# Mutating a minibinder against a heterokaryon incompatibility domain-containing protein

The target is a heterokaryon incompatibility domain-containing protein from Sclerotiniaceae.

Target sequence: MENLEPHTHTRLQSPRSIRILKLLPSIKQNAPIQCRLAELDIDHYASHVYETPGPYEALSYVWGSRSGSIPIDCDGKSLLVTENCHSALVRLRRRLWRRALWIDSICIDQEKSKPSEEERVVQIQLMGEFGWDNAQSRRGEF

Starting minibinder: QIDPDDDANFVLFRFGRDKDKGVLIVPPNPEVKSVDQEKNSFTLENGRTITLPFPPPPGYELVLEGDVIIPRKIQ

Here is the predicted structure of the unmutated complex.
Amino acid sequence: MENLEPHTHTRLQSPRSIRILKLLPSIKQNAPIQCRLAELDIDHYASHVYETPGPYEALSYVWGSRSGSIPIDCDGKSLLVTENCHSALVRLRRRLWRRALWIDSICIDQEKSKPSEEERVVQIQLMGEFGWDNAQSRRGEF
Amino acid sequence: QIDPDDDANFVLFRFGRDKDKGVLIVPPNPEVKSVDQEKNSFTLENGRTITLPFPPPPGYELVLEGDVIIPRKIQ
């Protein structure tokens, strides 16, 4: 409900980093969505992931329309998301625990400048490596 | 829970060490009917198509194994 400053993505510090959305909990289902973006170096974190059950979840959407833009509180700033994305965040938000998500419309800088367009290509490729490597490694561990 | 006929559609993919937590299709979306390698997508029993959030690794293809979509090395 606040007039937050518009969110802008911070530049990634490493060429092999991704952003992970940490969805903050709320007891009230209709409370404004709050989240934080954190940078994760997939080379460093990938070796660590084999020791945990995989707390990261990636979201995909069925192709559908949005007409409006809905603000969420991302790192204390206002970030506009689609109705589908907002509805998913409300349904996925837990009461007591944060949830780590990857959502391309939030985790990738969507600015239409050329650097942002190059980032999207790189980020999708990194997620293909990071996300499927975890699934691939699980099969290979037997 | 999400109503399977709801326009608010998303799929959640979880990663972890349990064999049952590879690529998951979060209910209420029904069973996967088919996978399209060229479009990096899969079609649900309700006829909707969902594009995966990221492609499989190079040299891999997606296969449906039970209710889980996993990457398998081509050849």
């Amino acid at each position: 409900m606040e007039n937050l400053e518009p969110h802008t993505h911070t530049r990634l510090q490493s060429p092999r980093s991704i952003r992970i959305l940490k969805l903050l909990p709320s007891i009230k289902q209709n409370a404004p969505i709050q989240c934080r973006l954190a940078e994760l170096d997939i080379d460093h974190y990938a070796s660590h992931v084999y020791e945990t059950p995989g707390p990261y979840e990636a979201l995909s959407y069925v192709w559908g329309s949005r007409s409006g833009s809905i603000p969420i509180d991302c790192d204390g700033k206002s970030l506009l998301v689609t109705e589908n994305c907002h509805s998913a965040l409300v349904r996925l938000r837990r009461r007591l625990w944060r949830r780590a998500l990857w959502i391309d419309s939030i985790c990738i800088d969507q600015e239409k400048s050329k650097p942002s367009e190059e980032e999207r290509v790189v980020q999708i490729q990194l997620m293909g490596e990071f996300g499927w490597d975890n699934a691939q490694s699980r099969r290979g561990e037997f | 829970q999400i109503d399977p006929d709801d326009d608010a559609n998303f799929v959640l993919f979880r990663f972890g060490r349990d064999k049952d937590k590879g690529v998951l299709i979060v209910p209420p979306n029904p069973e996967v009917k088919s996978v399209d390698q060229e479009k990096n997508s899969f079609t649900l029993e309700n006829g909707r198509t969902i594009t995966l959030p990221f492609p499989p690794p190079p040299g891999y293809e997606l296969v449906l194994e039970g209710d889980v979509i996993i990457p398998r090395k081509i050849q």

Every structure and binding outcome here is predicted by computation, and none is measured.

## G22->Y/I69->V

The first variant changes binder G22 in strand 2, which has no steady target contact, and I69 in strand 7, which grazes target W132. Here is the call for this pair: predicted binding is down. The model cannot place the variant reliably, so the cause is unclear, and the starting design stays.

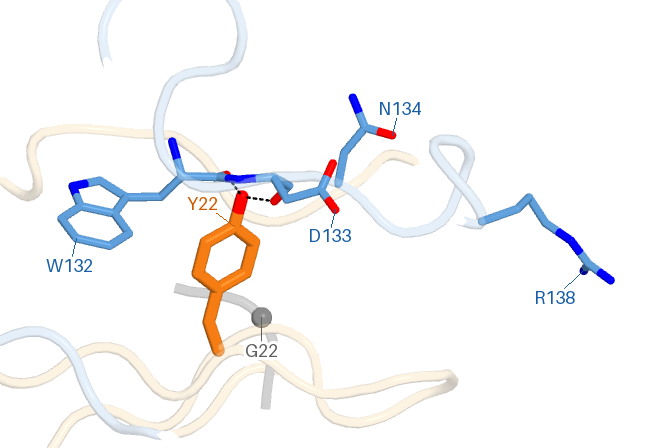
G22->Y near target W132, D133, N134 and R138, with the old residue in gray, the new one in orange and target residues in blue. Here and below, any dashes link polar atoms that lie close in one sampled model; the description keeps to bonds found in a majority of the models.

## N9->W/T49->M

Binder loop residue N9 shares a backbone hydrogen bond with target V62, which binder T49 in strand 5 also brushes. In this model, the mutations appear to leave the binder worse at binding the target. No dependable pose emerges, and both are dropped. Tryptophan may be too bulky where the backbones meet.

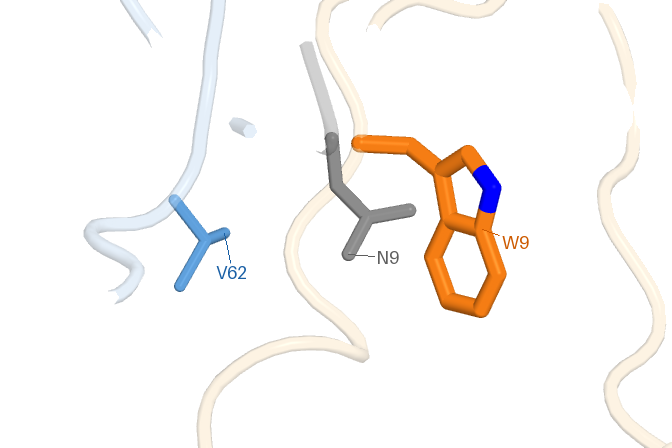
N9->W beside target V62.

## F10->E/D18->N/L52->A

In binder strand 1, F10 rests against target L59, Y61, A88, R91 and L92, while D18 has no lasting partner. Binder loop residue L52 skims target S60 and W132. Per the prediction, this set appears to compromise binding. The pose becomes uncertain and the variant is discarded. Putting a charge in the largely hydrophobic pocket around binder position 10 is a plausible cause.

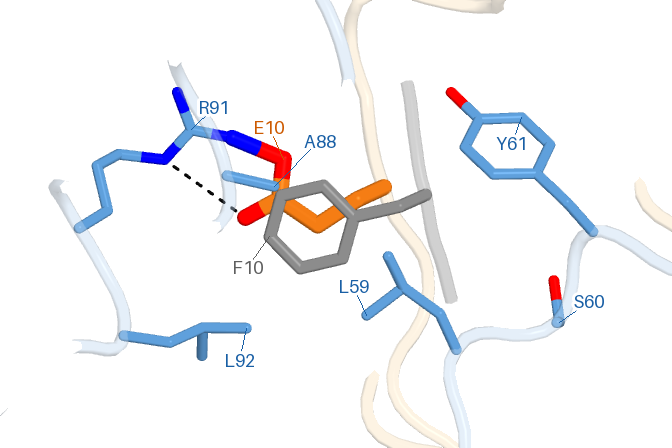
F10->E among target L59, Y61, A88, R91 and L92.

## R48->F/F54->H/E65->I

Binder R48 in strand 5 leans on target V62, and binder loop residue F54 lies against target A58, M127, G128, G131 and W132. Binder E65 in strand 6 makes no steady contact. Upon these mutations, the complex is predicted to form less readily, so none is kept. There is no trustworthy pose to inspect, though histidine may be too polar for the patch that F54 covers.

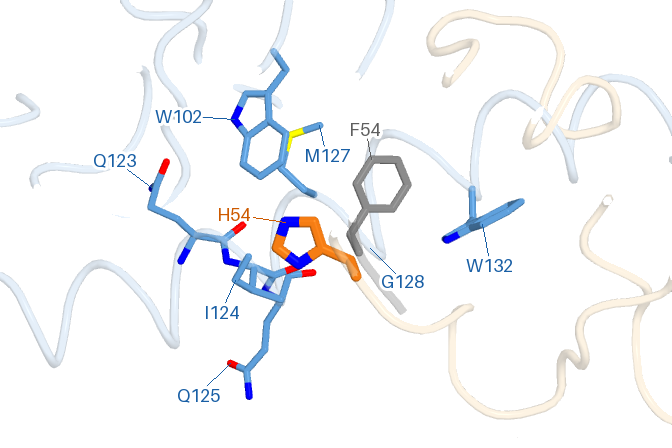
F54->H, laid onto the earlier design's pose, near target W102, M127, G128 and W132.

## R17->L

Binder R17 in strand 1 forms a salt bridge with target E141. The R17->L form is predicted to grip the target less tightly. Its placement is unresolved, but the result suggests that arginine's charge or hydrogen bonding is useful here. The starting design remains the best design so far.

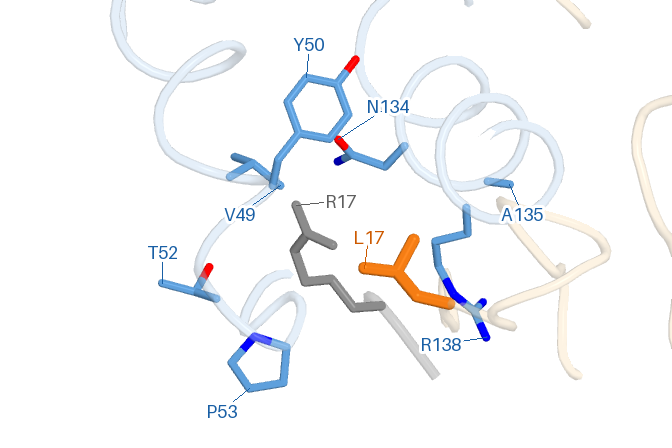
R17->L, laid onto the earlier design's pose, near target Y50, P53, N134 and R138.

## F10->W

Binder F10, in the pocket of target L59, Y61, A88, R91 and L92, now changes alone. Here is the call for F10->W: predicted binding is up. The pose shifts, and tryptophan meets the same residues, probably filling the pocket more fully with its larger ring system. This becomes the best design so far.

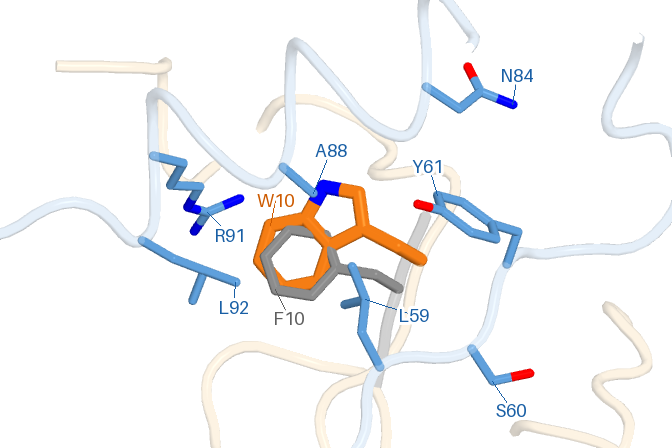
F10->W among target L59, Y61, A88, R91 and L92.

## F15->Q/I50->Y

Binder F15 in strand 1 contacts target Y56, M127, F130 and G131, and binder I50 in strand 5 lies along target S60, Y61 and V62. In this model, the pair appears to leave the binder better at binding the target, and both are carried forward.

In a shifted pose, Q15 hydrogen bonds to the backbone of target F130, and Y50 covers target Y61 and V62. Binder T51 also gains a backbone hydrogen bond with target Y61. These polar links may outweigh the lost phenylalanine packing, though neither mutation can be credited alone.

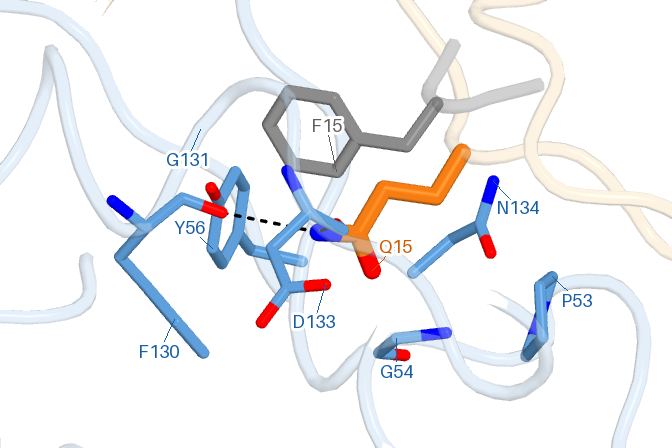
F15->Q near target Y56, F130 and G131.

## N9->D/F13->L/T51->I

Binder N9 makes backbone hydrogen bonds to target V62 and N84, and binder F13 in strand 1 pairs with and rests on target A58. Binder T51 hydrogen bonds to target S60, Y61 and W63. Per the prediction, the trio appears to boost binding, and it is kept.

The backbone bonds at all three positions persist. L13 now rests on target S60, and I51 trades the hydrogen bond to target W63 for nonpolar contact, which may suit that ring better. Elsewhere, binder P53 reaches target W102.

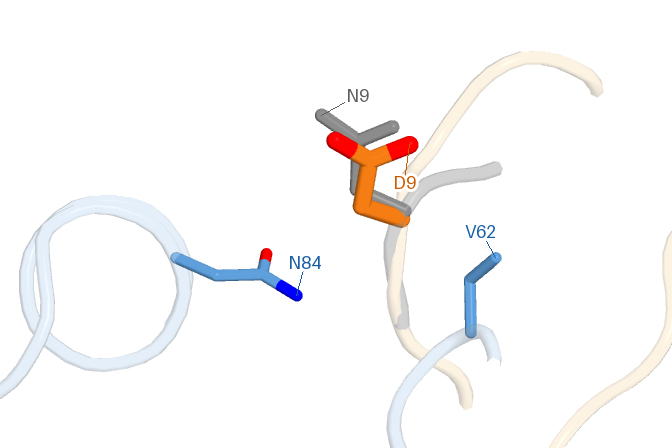
N9->D beside target V62 and N84.

## D20->S/K21->F/F54->M

Binder loop residue D20 grazes target N134, and binder K21 in strand 2 brushes target W132, D133 and N134. Binder F54 sits on target M127, G131 and W132. Upon these mutations, the complex is predicted to form far less readily, and they are dropped.

M54 keeps the same partners and F21 settles against target W132, while binder D9 loses its hydrogen bond to target N84. These modest changes do not explain so large a decline.

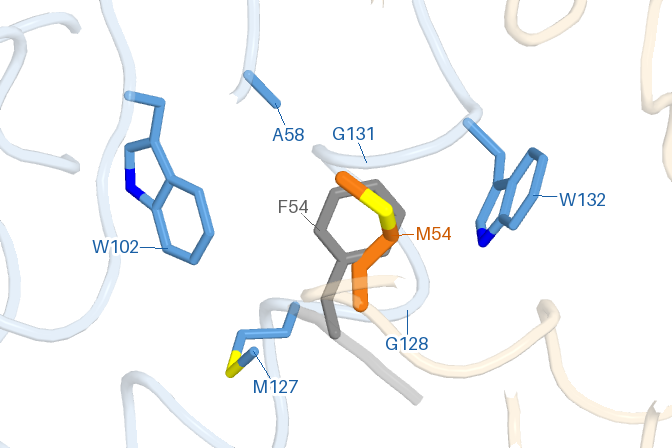
F54->M near target W102, M127, G131 and W132.

## D67->E/P71->F

Binder loop residue D67 has no steady partner, and P71 in strand 7 touches target W132. The D67->E/P71->F form is predicted to grip the target more tightly, making it the best design so far.

The pose shifts, placing F71 against target G128, while E67 stays unengaged. Binder Q15 gains hydrogen bonds to target Y56 and the backbones of target M127 and W132, although other contacts with W132 disappear. The benefit may come from this network, or from laying a flat ring over glycine.

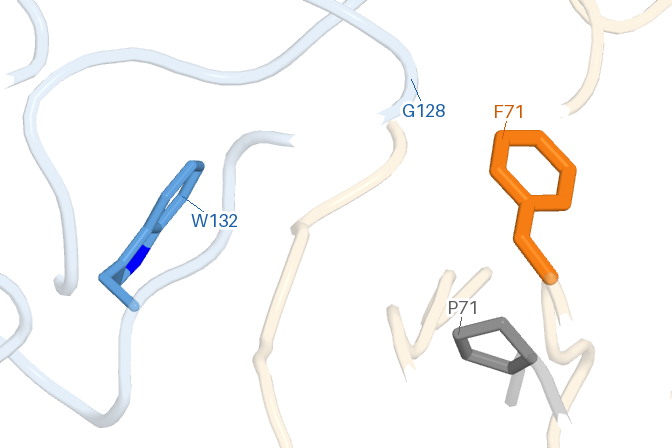
P71->F near target G128 and W132.

## D9->N/Q15->F/G16->E

Binder D9 pairs with target V62, and binder Q15 hydrogen bonds to target Y56, M127, F130 and W132. Its strand neighbor G16 skims target G131 and W132. Here is the call for this set: predicted binding is sharply down, so it is discarded.

N9 keeps the backbone pairing, and E16 only grazes target W132. F15 lies against target Y56 and A58 without any of glutamine's hydrogen bonds, which is the likeliest source of the loss.

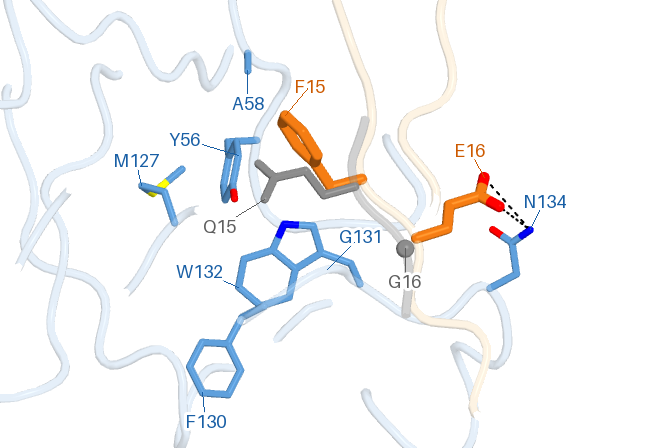
Q15->F/G16->E near target Y56, A58, M127, F130 and W132.

## L12->I/V23->L/L52->M

Binder L12 in strand 1 contacts target E57, L59 and L92. Binder V23 in strand 2 rests on target E129, and binder L52 brushes target S60. In this model, the mutations appear to leave the binder much worse at binding the target, and none is kept.

I12 and M52 retain their partners, but L23 leaves target E129, and binder Q15 loses its hydrogen bonds to target M127 and W132. Even conservative swaps, it seems, can disturb a polar network elsewhere.

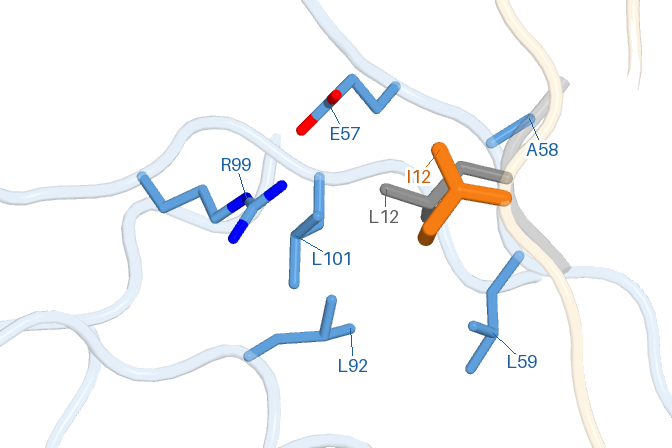
L12->I among target E57, L59, L92 and L101.

## R14->N/P53->M/P57->H

Binder R14 in strand 1 forms a salt bridge with target E57 and touches target P53. In a binder loop, P53 meets target W102 and D104, and P57 meets target G128 and E129. Per the prediction, this set appears to compromise binding severely. No reliable pose remains, and the variant is dropped. Losing the charge pair or loosening the proline-rich loop could each contribute.

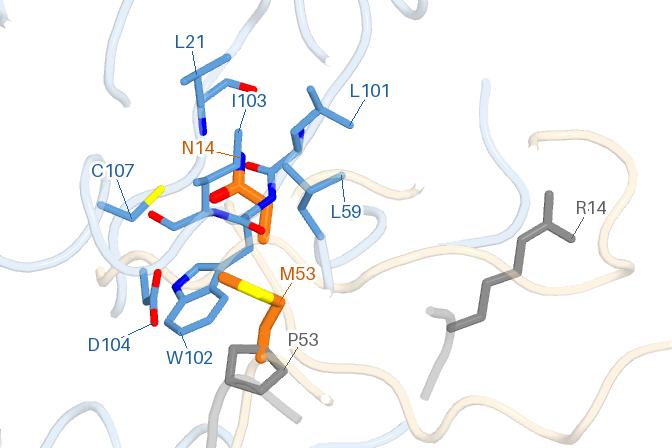
Binder P53->M/R14->N, laid onto the earlier design's pose, with target L59, L101, W102 and D104.

## R17->D/F54->Y

Binder R17 now lies against target G131, and binder F54 against target W102, I124, M127 and G128. Upon these mutations, the complex is predicted to form far less readily, so both are set aside.

In the shifted pose, D17 has no steady contact, Y54 holds only target W102 and M127, and binder Q15 parts from target Y56. Either the reversed charge or the added hydroxyl in a hydrophobic patch may be responsible.

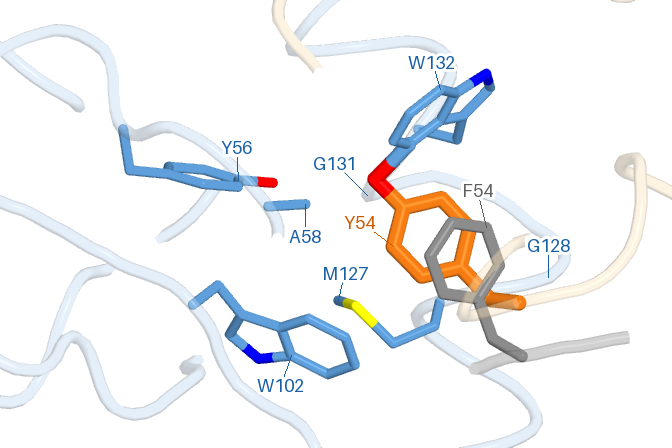
F54->Y near target Y56, W102, M127 and G128.

## G22->A/V23->L

In binder strand 2, G22 has no stable contact and V23 leans on target E129. The G22->A/V23->L form is predicted to grip the target much less tightly and is not kept.

The pose moves, leaving A22 grazing target G131 and L23 grazing target W132. Binder Q15 again loses its hydrogen bonds to target M127 and W132. Both variants carrying L23 share this loss, which suggests that leucine is too large here, though it is not tested alone.

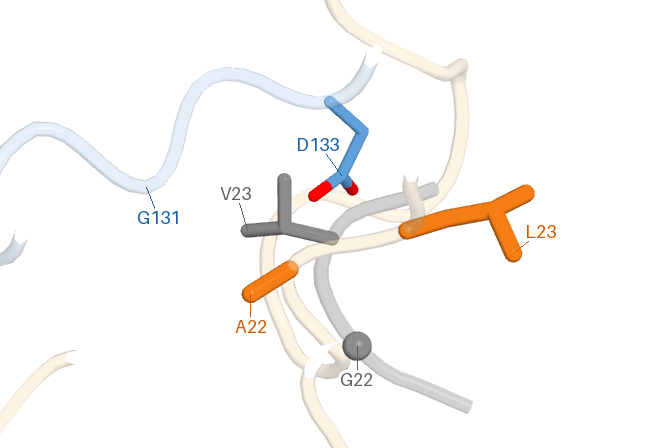
G22->A/V23->L near target G131 and D133, with the old binder laid onto the new pose.

## D3->E/D9->Y

In the binder's opening loop, D3 brushes target R91, and D9 pairs with and rests on target V62. Here is the call for the pair: predicted binding is far down. The model finds no convincing placement, and both are dropped. Together with the earlier tryptophan variant, this hints that position 9 tolerates large rings poorly.

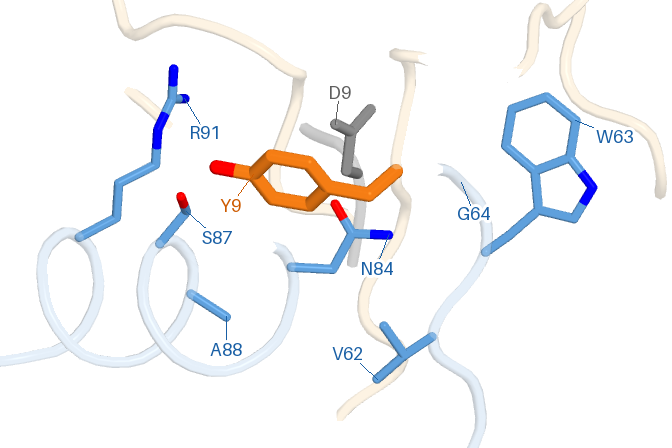
D9->Y near target V62, W63, N84 and R91.

## R14->P

Binder R14, which touches target P53 and forms the salt bridge with target E57, now changes alone. In this model, R14->P appears to leave the binder far worse at binding the target. The pose is undetermined and the mutation is discarded. Proline removes the charge and a backbone hydrogen bond donor, so it probably disrupts both the salt bridge and the strand.

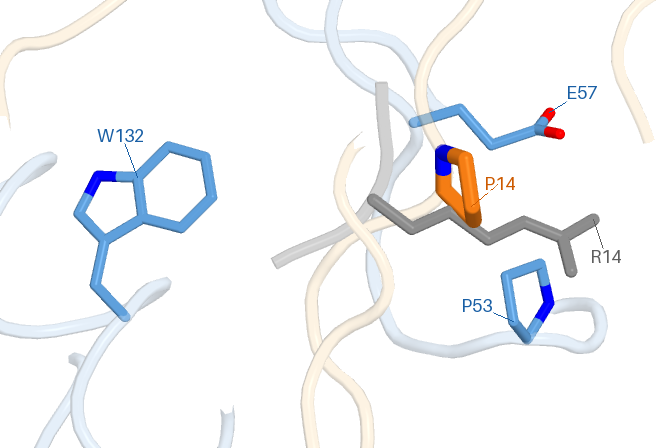
R14->P near target P53, E57 and W132.

## P30->Y

Binder P30 sits in a loop with no steady target contact. Per the prediction, P30->Y appears to compromise binding greatly, and this variant is dropped. Y30 has no steady partner either, yet binder V23 loses contact with target E129, and binder Y50 with target S60. The contacts offer no direct explanation.

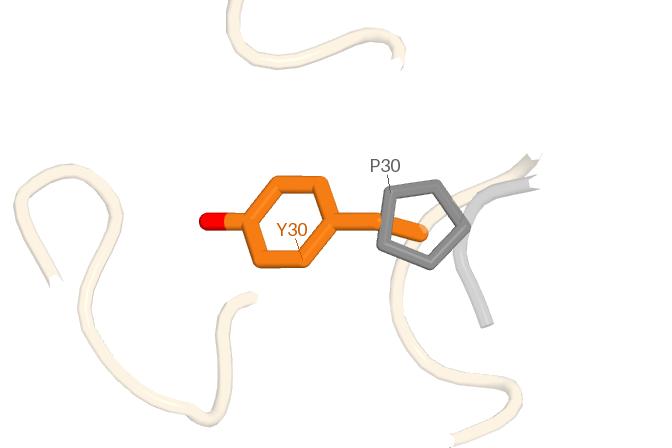
P30->Y, with no target residue close enough to be drawn.

## A8->P/G16->R/P30->Y

Binder loop residue A8 grazes target R91, binder G16 skims target G131 and W132, and binder P30 lies off the interface. Upon these mutations, the complex is predicted to form more readily, and all three are kept.

R16 reaches target F142 and binder R48 settles on target V62, while P8 and Y30 make no steady contact. The new arginine contact or a loop stiffened by proline may help. Since P30->Y alone fares much worse, its effect seems to be offset or altered by its companions.

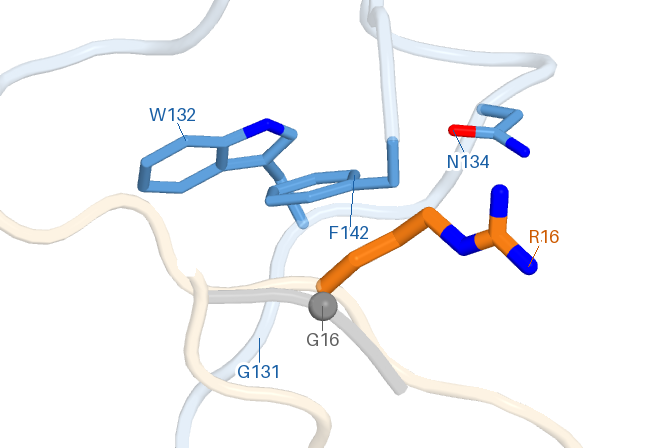
G16->R near target G131, W132, N134 and F142.

## The combined mutations

The best design overall carries A8->P/N9->D/F10->W/F13->L/F15->Q/G16->R/P30->Y/I50->Y/T51->I/D67->E/P71->F. It is predicted to bind far better than the start, with a confidently modelled interface.

Final sequence: QIDPDDDPDWVLLRQRRDKDKGVLIVPPNYEVKSVDQEKNSFTLENGRTYILPFPPPPGYELVLEGEVIIFRKIQ

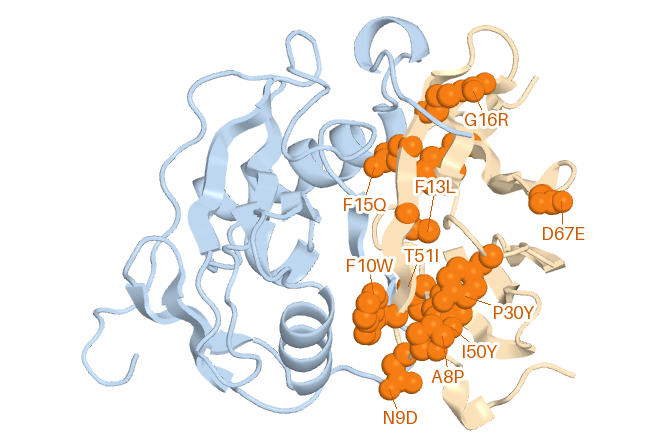
The whole final complex, with the target in pale blue, the binder in pale orange and side chains that differ from the start as orange spheres.

## What this target wants from a binder

The predictions favor backbone pairing along target A58 to V62, supplied by binder D9, V11, L13 and I51. Beside this pairing, they favor a large aromatic at binder position 10, where tryptophan is the only improvement shown in isolation. They also favor arginine at 14 facing target E57, glutamine at 15 to bond with target Y56 and the nearby backbone, and arginine retained at 17.

Nonpolar packing completes the modelled interface. Binder Y50 and I51 cover target Y61 to W63, while binder F54, its neighboring prolines and F71 cover target W102 and the helix around M127 and G128.

The predictions disfavor proline at binder position 14 and leucine at 17. Less certainly, because the evidence comes from combined mutations, they argue against large rings at 9, negative charge at 10, leucine at 23, and replacing F54 with histidine, methionine or tyrosine.